Tuning a helical minibinder against a fungal cell wall protein

The site on this target, a cell wall galactomannoprotein from the Cordycipitaceae (possibly a single domain of it), posed a problem of mixed chemistry. Its helices displayed greasy valine and leucine side chains beside asparagine and serine, so a binder had to cover nonpolar surface while finding partners for any polar groups it cut off from water. All structures and binding outcomes described here were computed, and none came from an experiment.

Target sequence: MKFSVITVAFFAGANAFVATPVERSPPSLVGRDLATVTNVLNDVKAGFNNLQAAATAFDGDAGPLKAEAASVIAKVEAGTTAVQNMTPLTVNECLSLVSPSNALATQGQSLVDELKSRLADVQTAKECDTVRNFLDTGVTDATALVAAIKAKSPTAVQSVVQTQGNKILKPLQDGQAAFAVGKCVNAA

Starting binder, 65 residues: SAEEMIEMLRRLLQILRRMLNRVEERAARRGGSGSKDDERAMRMLVIMMVEIINEIDELEKELSQ

Structure prediction before any mutation:
Amino acid sequence: MKFSVITVAFFAGANAFVATPVERSPPSLVGRDLATVTNVLNDVKAGFNNLQAAATAFDGDAGPLKAEAASVIAKVEAGTTAVQNMTPLTVNECLSLVSPSNALATQGQSLVDELKSRLADVQTAKECDTVRNFLDTGVTDATALVAAIKAKSPTAVQSVVQTQGNKILKPLQDGQAAFAVGKCVNAA
Amino acid sequence: SAEEMIEMLRRLLQILRRMLNRVEERAARRGGSGSKDDERAMRMLVIMMVEIINEIDELEKELSQ
């Protein structure tokens, strides 16, 4: 069949064309340091998801909430140390962090919305300090993580790193306000 | 459609990434001369690319809903 012969010739030509070394991967050999930051963001996102599930399942016993909150804080603190010890990122590596940081910000908003939806139950259980302490420490530690990533970023992108970091900090700060002294008041 | 918009934005993002790579290569070859102009060009490209990435992320969220 003449059709089959034409198809083979087209594929062979396409392969030769695609195989040309025109493809310019950025000459970066430091993918390990990008993975360091990506893994931190994904680990914290998973921690937010786990804490959110504990908030959804909250039945008056704060044990699971406390355990998952401590796990999130540990991930953020370990992540900050790992970032402080890595070599600087390239501009392209910083751009690769935008989508993971957006996903983390979305998960952080979902977590805070769930915590807010449980405000009355937290008050009834007399566990306002449990949530408040998590949000207070979380804002402090997330601020330090953003600063560490920013310090490892090229000057040209440091403002963008801060802007992306602020997208993660904002929901946590809103939660902080919602659970502040006078806003979350333990039941009598 | 949101899918057609995402495809167009990804193509634009590739173009901007090539431009960014050229600016970075130029800056590396030239050393200090014109480095502030190169830094400004890189910052402008980065801002545009971030806005495109954010728009793609928003459109992908709409498609998953």

On the binder's first helix, Arg17 and Asn21 hydrogen-bonded to target Asn92, and Leu20 lay against target Val91. On its second, Val46, Met49, Val50 and Ile53 covered target Leu95, Val98, Val157 and Val160, while Asn54 and Asp57 made hydrogen bonds nearby. Each mutant was made from the best design so far, called the working design.

1. D57S shortened the second-helix aspartate that hydrogen-bonded to target Ser99 and Asn102. With this mutation, affinity was predicted to decrease. Ser57 made no lasting contact, probably because it could not reach those partners, and hydrogen bonds gained elsewhere in the shifted pose did not compensate.

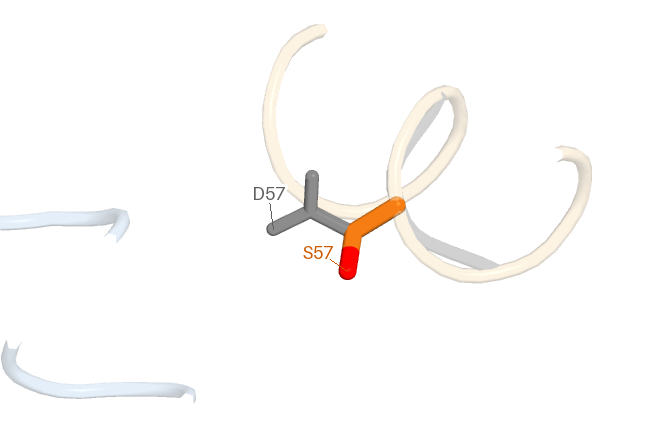
D57S, with the old side chain gray and the new one orange; target residues, blue in these close-ups, are here too distant to be drawn. These views use one predicted model apiece and draw its polar contacts as dashes; the text counts only contacts that most of the models share.

2. V46W put tryptophan in place of the second-helix valine resting on target Val157 and Val160. Against the working design, it was predicted to make a far poorer binder. Trp46 spread across target Val91, Cys94, Leu95, Val157, Val160 and Val161 and hydrogen-bonded to the Val91 backbone, but binder Val50 and Asp57 each lost packing. The large ring may have won its contacts by levering the helix out of place.

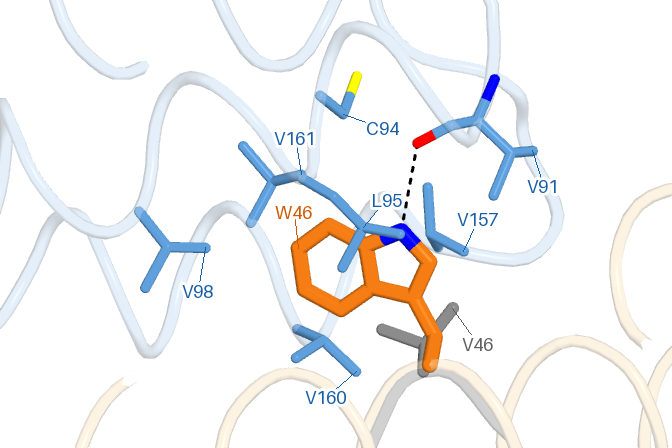
V46W among target Val91, Cys94, Leu95, Val98, Val157, Val160 and Val161.

3. M49F and N54Y introduced aromatic rings on the second helix, where Met49 had touched target Leu95 and Asn54 had hydrogen-bonded to target Asn102. In the predictions, the pair underperformed the working design. Phe49 reached target Leu95 and Val98, but Tyr54 found no stable partner, and binder Asp57 lost its hold on target Ser99. The lost hydrogen bonds were a plausible cause, though neither mutation was tested alone.

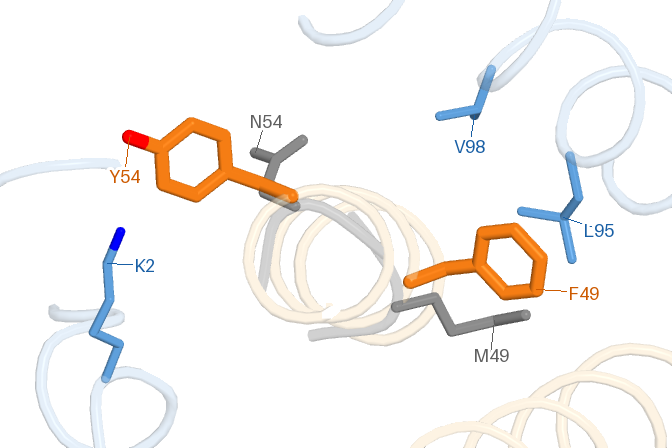
M49F and N54Y with target Lys2, Leu95 and Val98.

4. K61T replaced a lysine near the end of the second helix that grazed target Thr106. Affinity was expected to stay about the same. Thr61 made no persistent contact, suggesting that the lysine's glancing touch had contributed little.

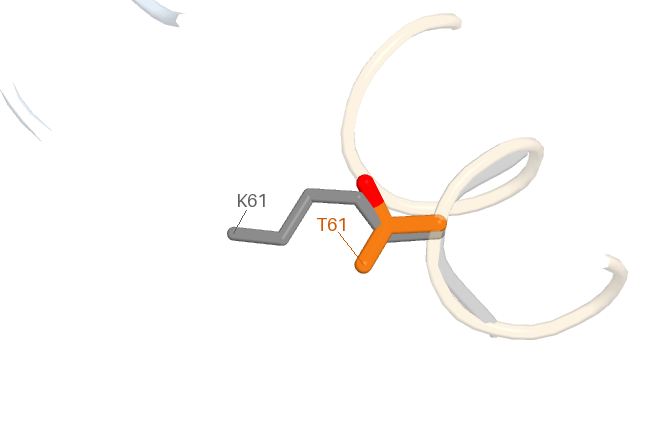
K61T, with no target residue near enough to draw.

5. D57F exchanged the aspartate bonded to target Ser99 and Asn102 for a nonpolar ring. The mutant was modelled as a poorer binder than the working design. Phe57 leaned on target Asn102 and Ala103, but its side chain could form no hydrogen bonds. Together with D57S, this suggested that the position needed both reach and hydrogen-bond acceptors.

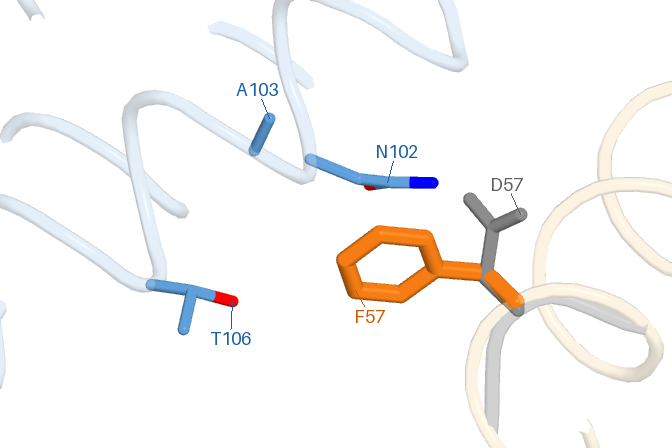
D57F beside target Asn102, Ala103 and Thr106.

6. E24F and K61T altered the first-helix glutamate that brushed target Val91 and Asn92, along with the lysine near target Thr106. The computed standing of this pair was below the working design. Neither new residue held a contact, and the binder moved so that its Met48 and Ile52 met target Val8. Since K61T alone had been neutral, the phenylalanine was the likelier cause, perhaps being too bulky for this edge of the site.

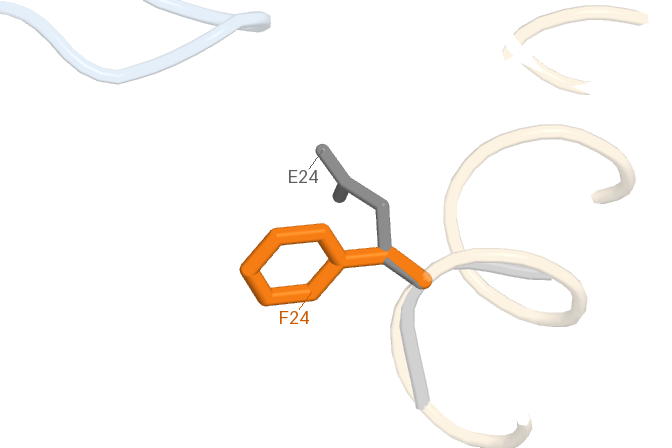
E24F, with no target residue close enough to show.

7. V50A trimmed the second-helix valine that sat against target Val98 and Val160. Affinity was predicted to increase, and this mutant became the working design. Ala50 kept only the contact with target Val160. As the binder resettled, its Val46 traded target Val160 for Leu95, and its Asn54 gained a hydrogen bond to target Lys167. The smaller side chain probably let the helix seat more favorably.

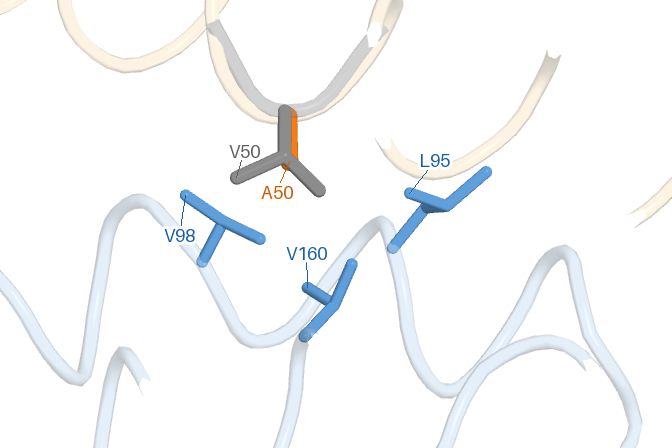
V50A facing target Leu95, Val98 and Val160.

8. E24I and R43K changed the glutamate skimming target Val91 and Asn92 and a second-helix arginine that now rested on target Ala156. Against the working design, they were predicted to give a better binder, and both were carried forward with V50A. Ile24 packed against target Val91, while Lys43 only grazed target Ala156 and Ser159. A branched aliphatic group plausibly suited that valine better than a carboxylate or a large ring, although the two mutations' effects were not separated.

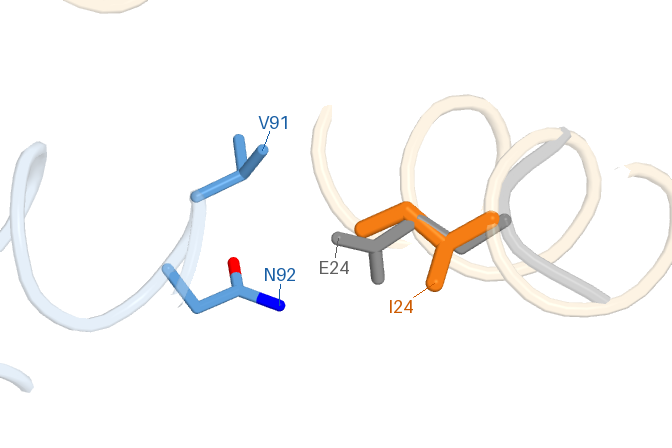
E24I next to target Val91 and Asn92.

9. E7D and E39T replaced a first-helix glutamate with no lasting target contact and a second-helix glutamate at the fringe of target Thr155 and Ala156. In the predictions, this mutant roughly matched the working design and was not kept. Asp7 remained unengaged, and Thr39 settled on target Ala156, apparently too peripheral a gain to matter.

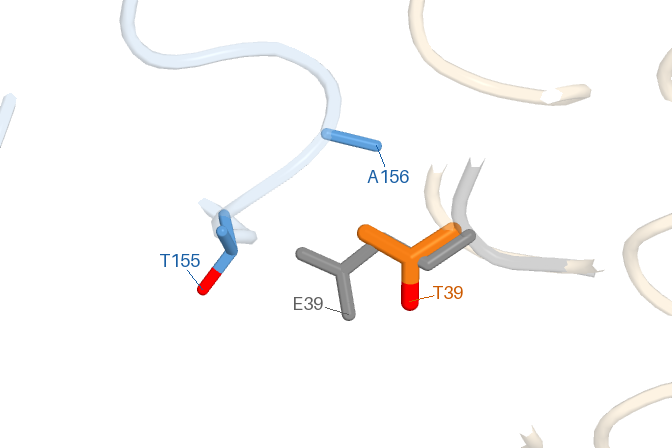
E39T near target Thr155 and Ala156.

10. I47T and E60K changed two second-helix residues, Ile47 lightly touching target Ser159 and Val160, and Glu60 just reaching target Lys2. Predicted affinity stayed about level. Thr47 still brushed target Val160, Lys60 had no regular partner, and binder Glu39 gained a hydrogen bond to the backbone of target Ala156. Neither mutated position seemed to bear much load.

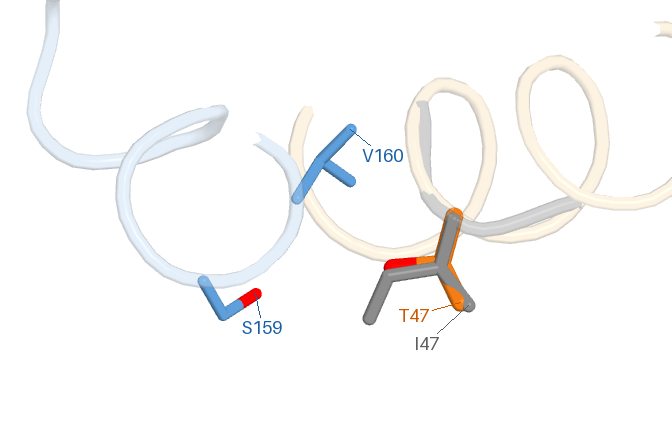
I47T with target Ser159 and Val160.

11. L20V shortened the first-helix leucine lying against target Val91. This was predicted to leave a poorer binder than the working design. Val20 scarcely reached target Val91 and Asn92, and a new contact between binder Met42 and target Ala156 did not make up the loss. Nonpolar character was apparently insufficient without leucine's length.

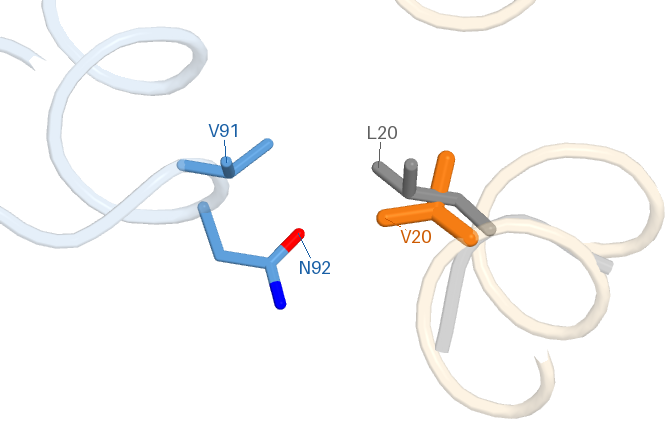
L20V opposite target Val91 and Asn92.

12. L12R placed a charge at a first-helix position that had no sustained contact with the target. Its computed standing was on a par with the working design. Arg12 also stayed out of the interface, which probably explained the tolerance.

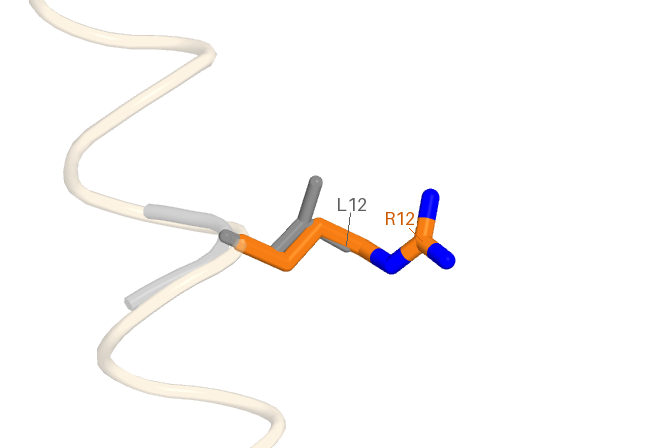
L12R, with no target residue within drawing range.

13. V46L and N54S enlarged the valine touching target Leu95 and Val157 and shortened the asparagine that by now hydrogen-bonded to target Asn102, Gln164 and Lys167. With these mutations, affinity was expected to fall. Leu46 added a contact with target Val160, but Ser54 kept only the bond to target Asn102. The thinner polar network may have been responsible, though crowding by leucine could not be excluded, since binder Ala50 moved from target Val160 to Val98.

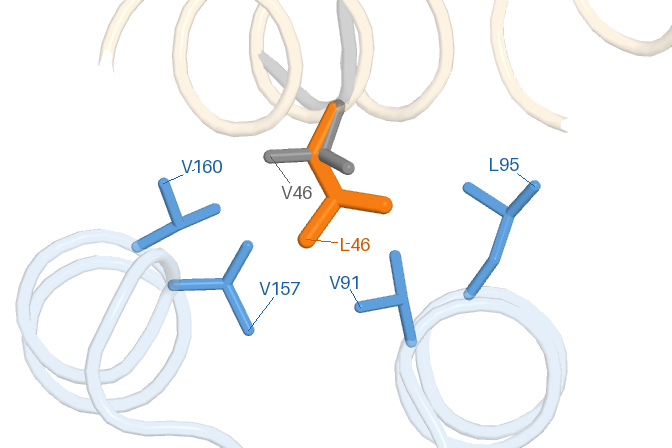
V46L amid target Val91, Leu95, Val157 and Val160.

14. S33E added a negative charge to the binder's loop, where the serine had no regular target partner. The binder was predicted to be essentially unchanged. Glu33 found no partner either, presumably because it lay outside the binding face.

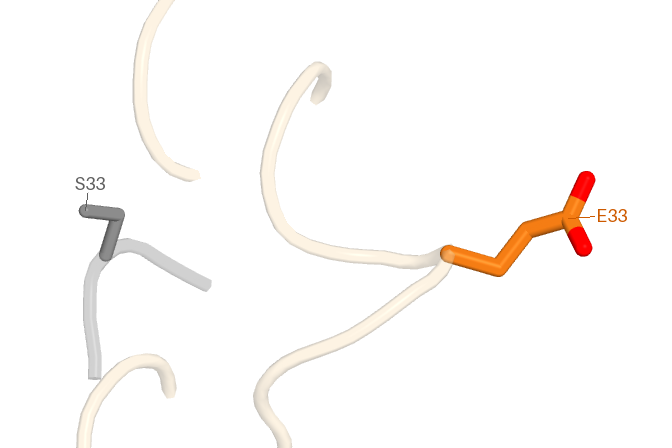
S33E, with no target residue close enough to appear.

15. V46A cut back the valine that contacted target Leu95 and Val157. In the modelling, the mutant about equalled the working design, which kept its valine. Ala46 retained target Leu95 and let go of Val157, suggesting that this position tolerated lost volume more readily than added bulk.

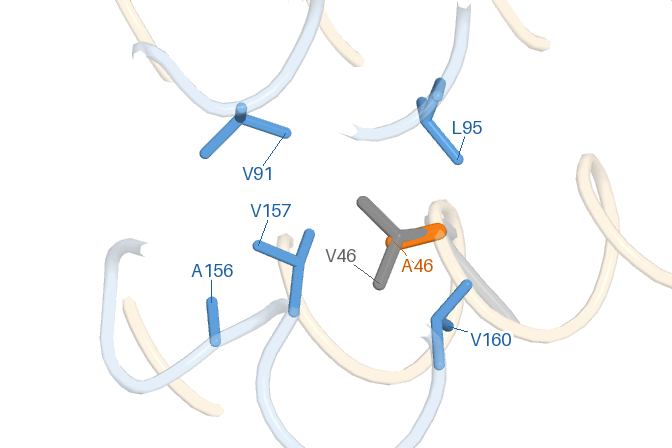
V46A with target Val91, Leu95, Ala156, Val157 and Val160.

16. I47T, this time alone, replaced the isoleucine at the margin of target Ser159 and Val160. Affinity was predicted to hold roughly steady. Thr47 kept the same faint contacts, and binder Glu39 again bonded to the backbone of target Ala156. That bond brought no evident benefit, perhaps because water served the glutamate equally well.

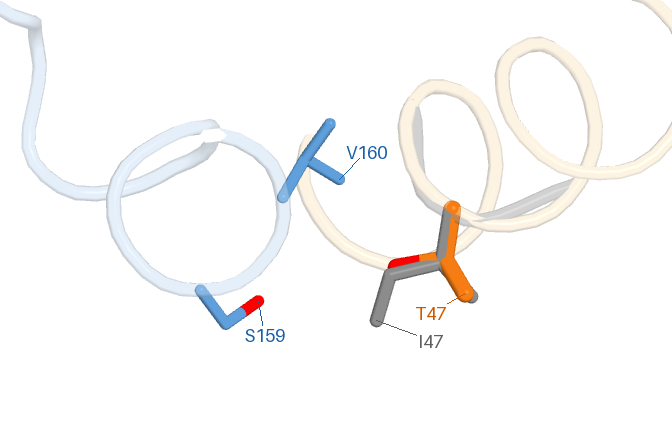
I47T alongside target Ser159 and Val160.

17. I47V and A50G shrank that same marginal isoleucine and removed the alanine methyl group resting on target Val160. Against the working design, the computed result was a poorer binder. Val47 behaved much as before, whereas Gly50 lost target Val160 and only skimmed Leu95 and Val98. Because position 47 had tolerated threonine, glycine was the likelier cause, through lost packing or its tendency to destabilize helices.

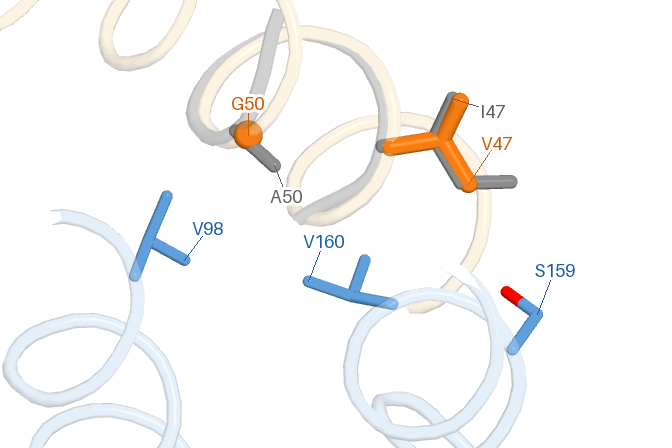
I47V and A50G near target Val98, Ser159 and Val160.

18. V46K and E60D put lysine in place of the valine against target Leu95 and Val157 and shortened the glutamate grazing target Lys2. The pair was predicted to underperform the working design by a wide margin. No reliable pose emerged, so new contacts could not be assigned. Forcing a charge into a nonpolar patch was the probable cause, although V46K was not tested alone.

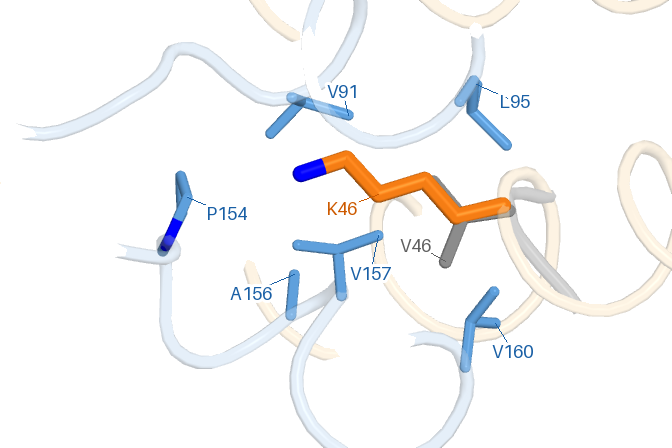
V46K, laid onto the earlier design's pose, with target Val91, Leu95, Pro154, Ala156, Val157 and Val160.

The best design overall was mutant 8, carrying E24I, R43K and V50A. It was predicted to bind far better than the starting binder, and its interface was modelled with confidence.

Final sequence: SAEEMIEMLRRLLQILRRMLNRVIERAARRGGSGSKDDERAMKMLVIMMAEIINEIDELEKELSQ

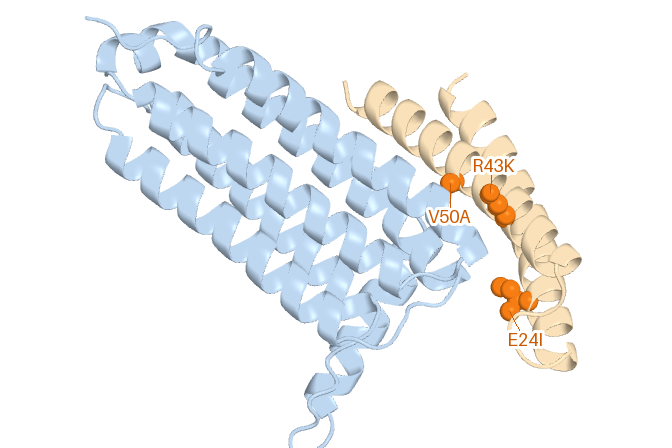
The final complex, with the target pale blue, the binder pale orange and the side chains that differ from the start as orange spheres.

For the target's nonpolar surface, the predictions favored aliphatic side chains of carefully matched size. Target Val91 was best served by binder Leu20 and Ile24, the latter introduced together with Lys43. Binder position 46 suited valine or alanine against target Leu95, and position 50 suited alanine against target Val160. Binder Met49 and Ile53 completed the packing on target Leu95 and Val98, though their individual contributions were not isolated.

Around that core, the predictions favored polar side chains able to reach their partners: binder Asn54 for target Asn102, Gln164 and Lys167, and binder Asp57 for target Ser99 and Asn102. Binder Arg17 and Asn21, never varied, held target Asn92. The changes tried at binder positions 7, 12, 33, 39 and 61, like I47T and E60K, appeared to matter little.

The predictions argued against tryptophan at binder position 46, valine at 20, and serine or phenylalanine at 57. With less certainty, because the mutations came in pairs, they also disfavored a charge at 46, a ring at 24, glycine at 50 and replacing Asn54. Overall, they favored side chains that let both helices sit comfortably with their hydrogen bonds intact over those that simply touched more of the target.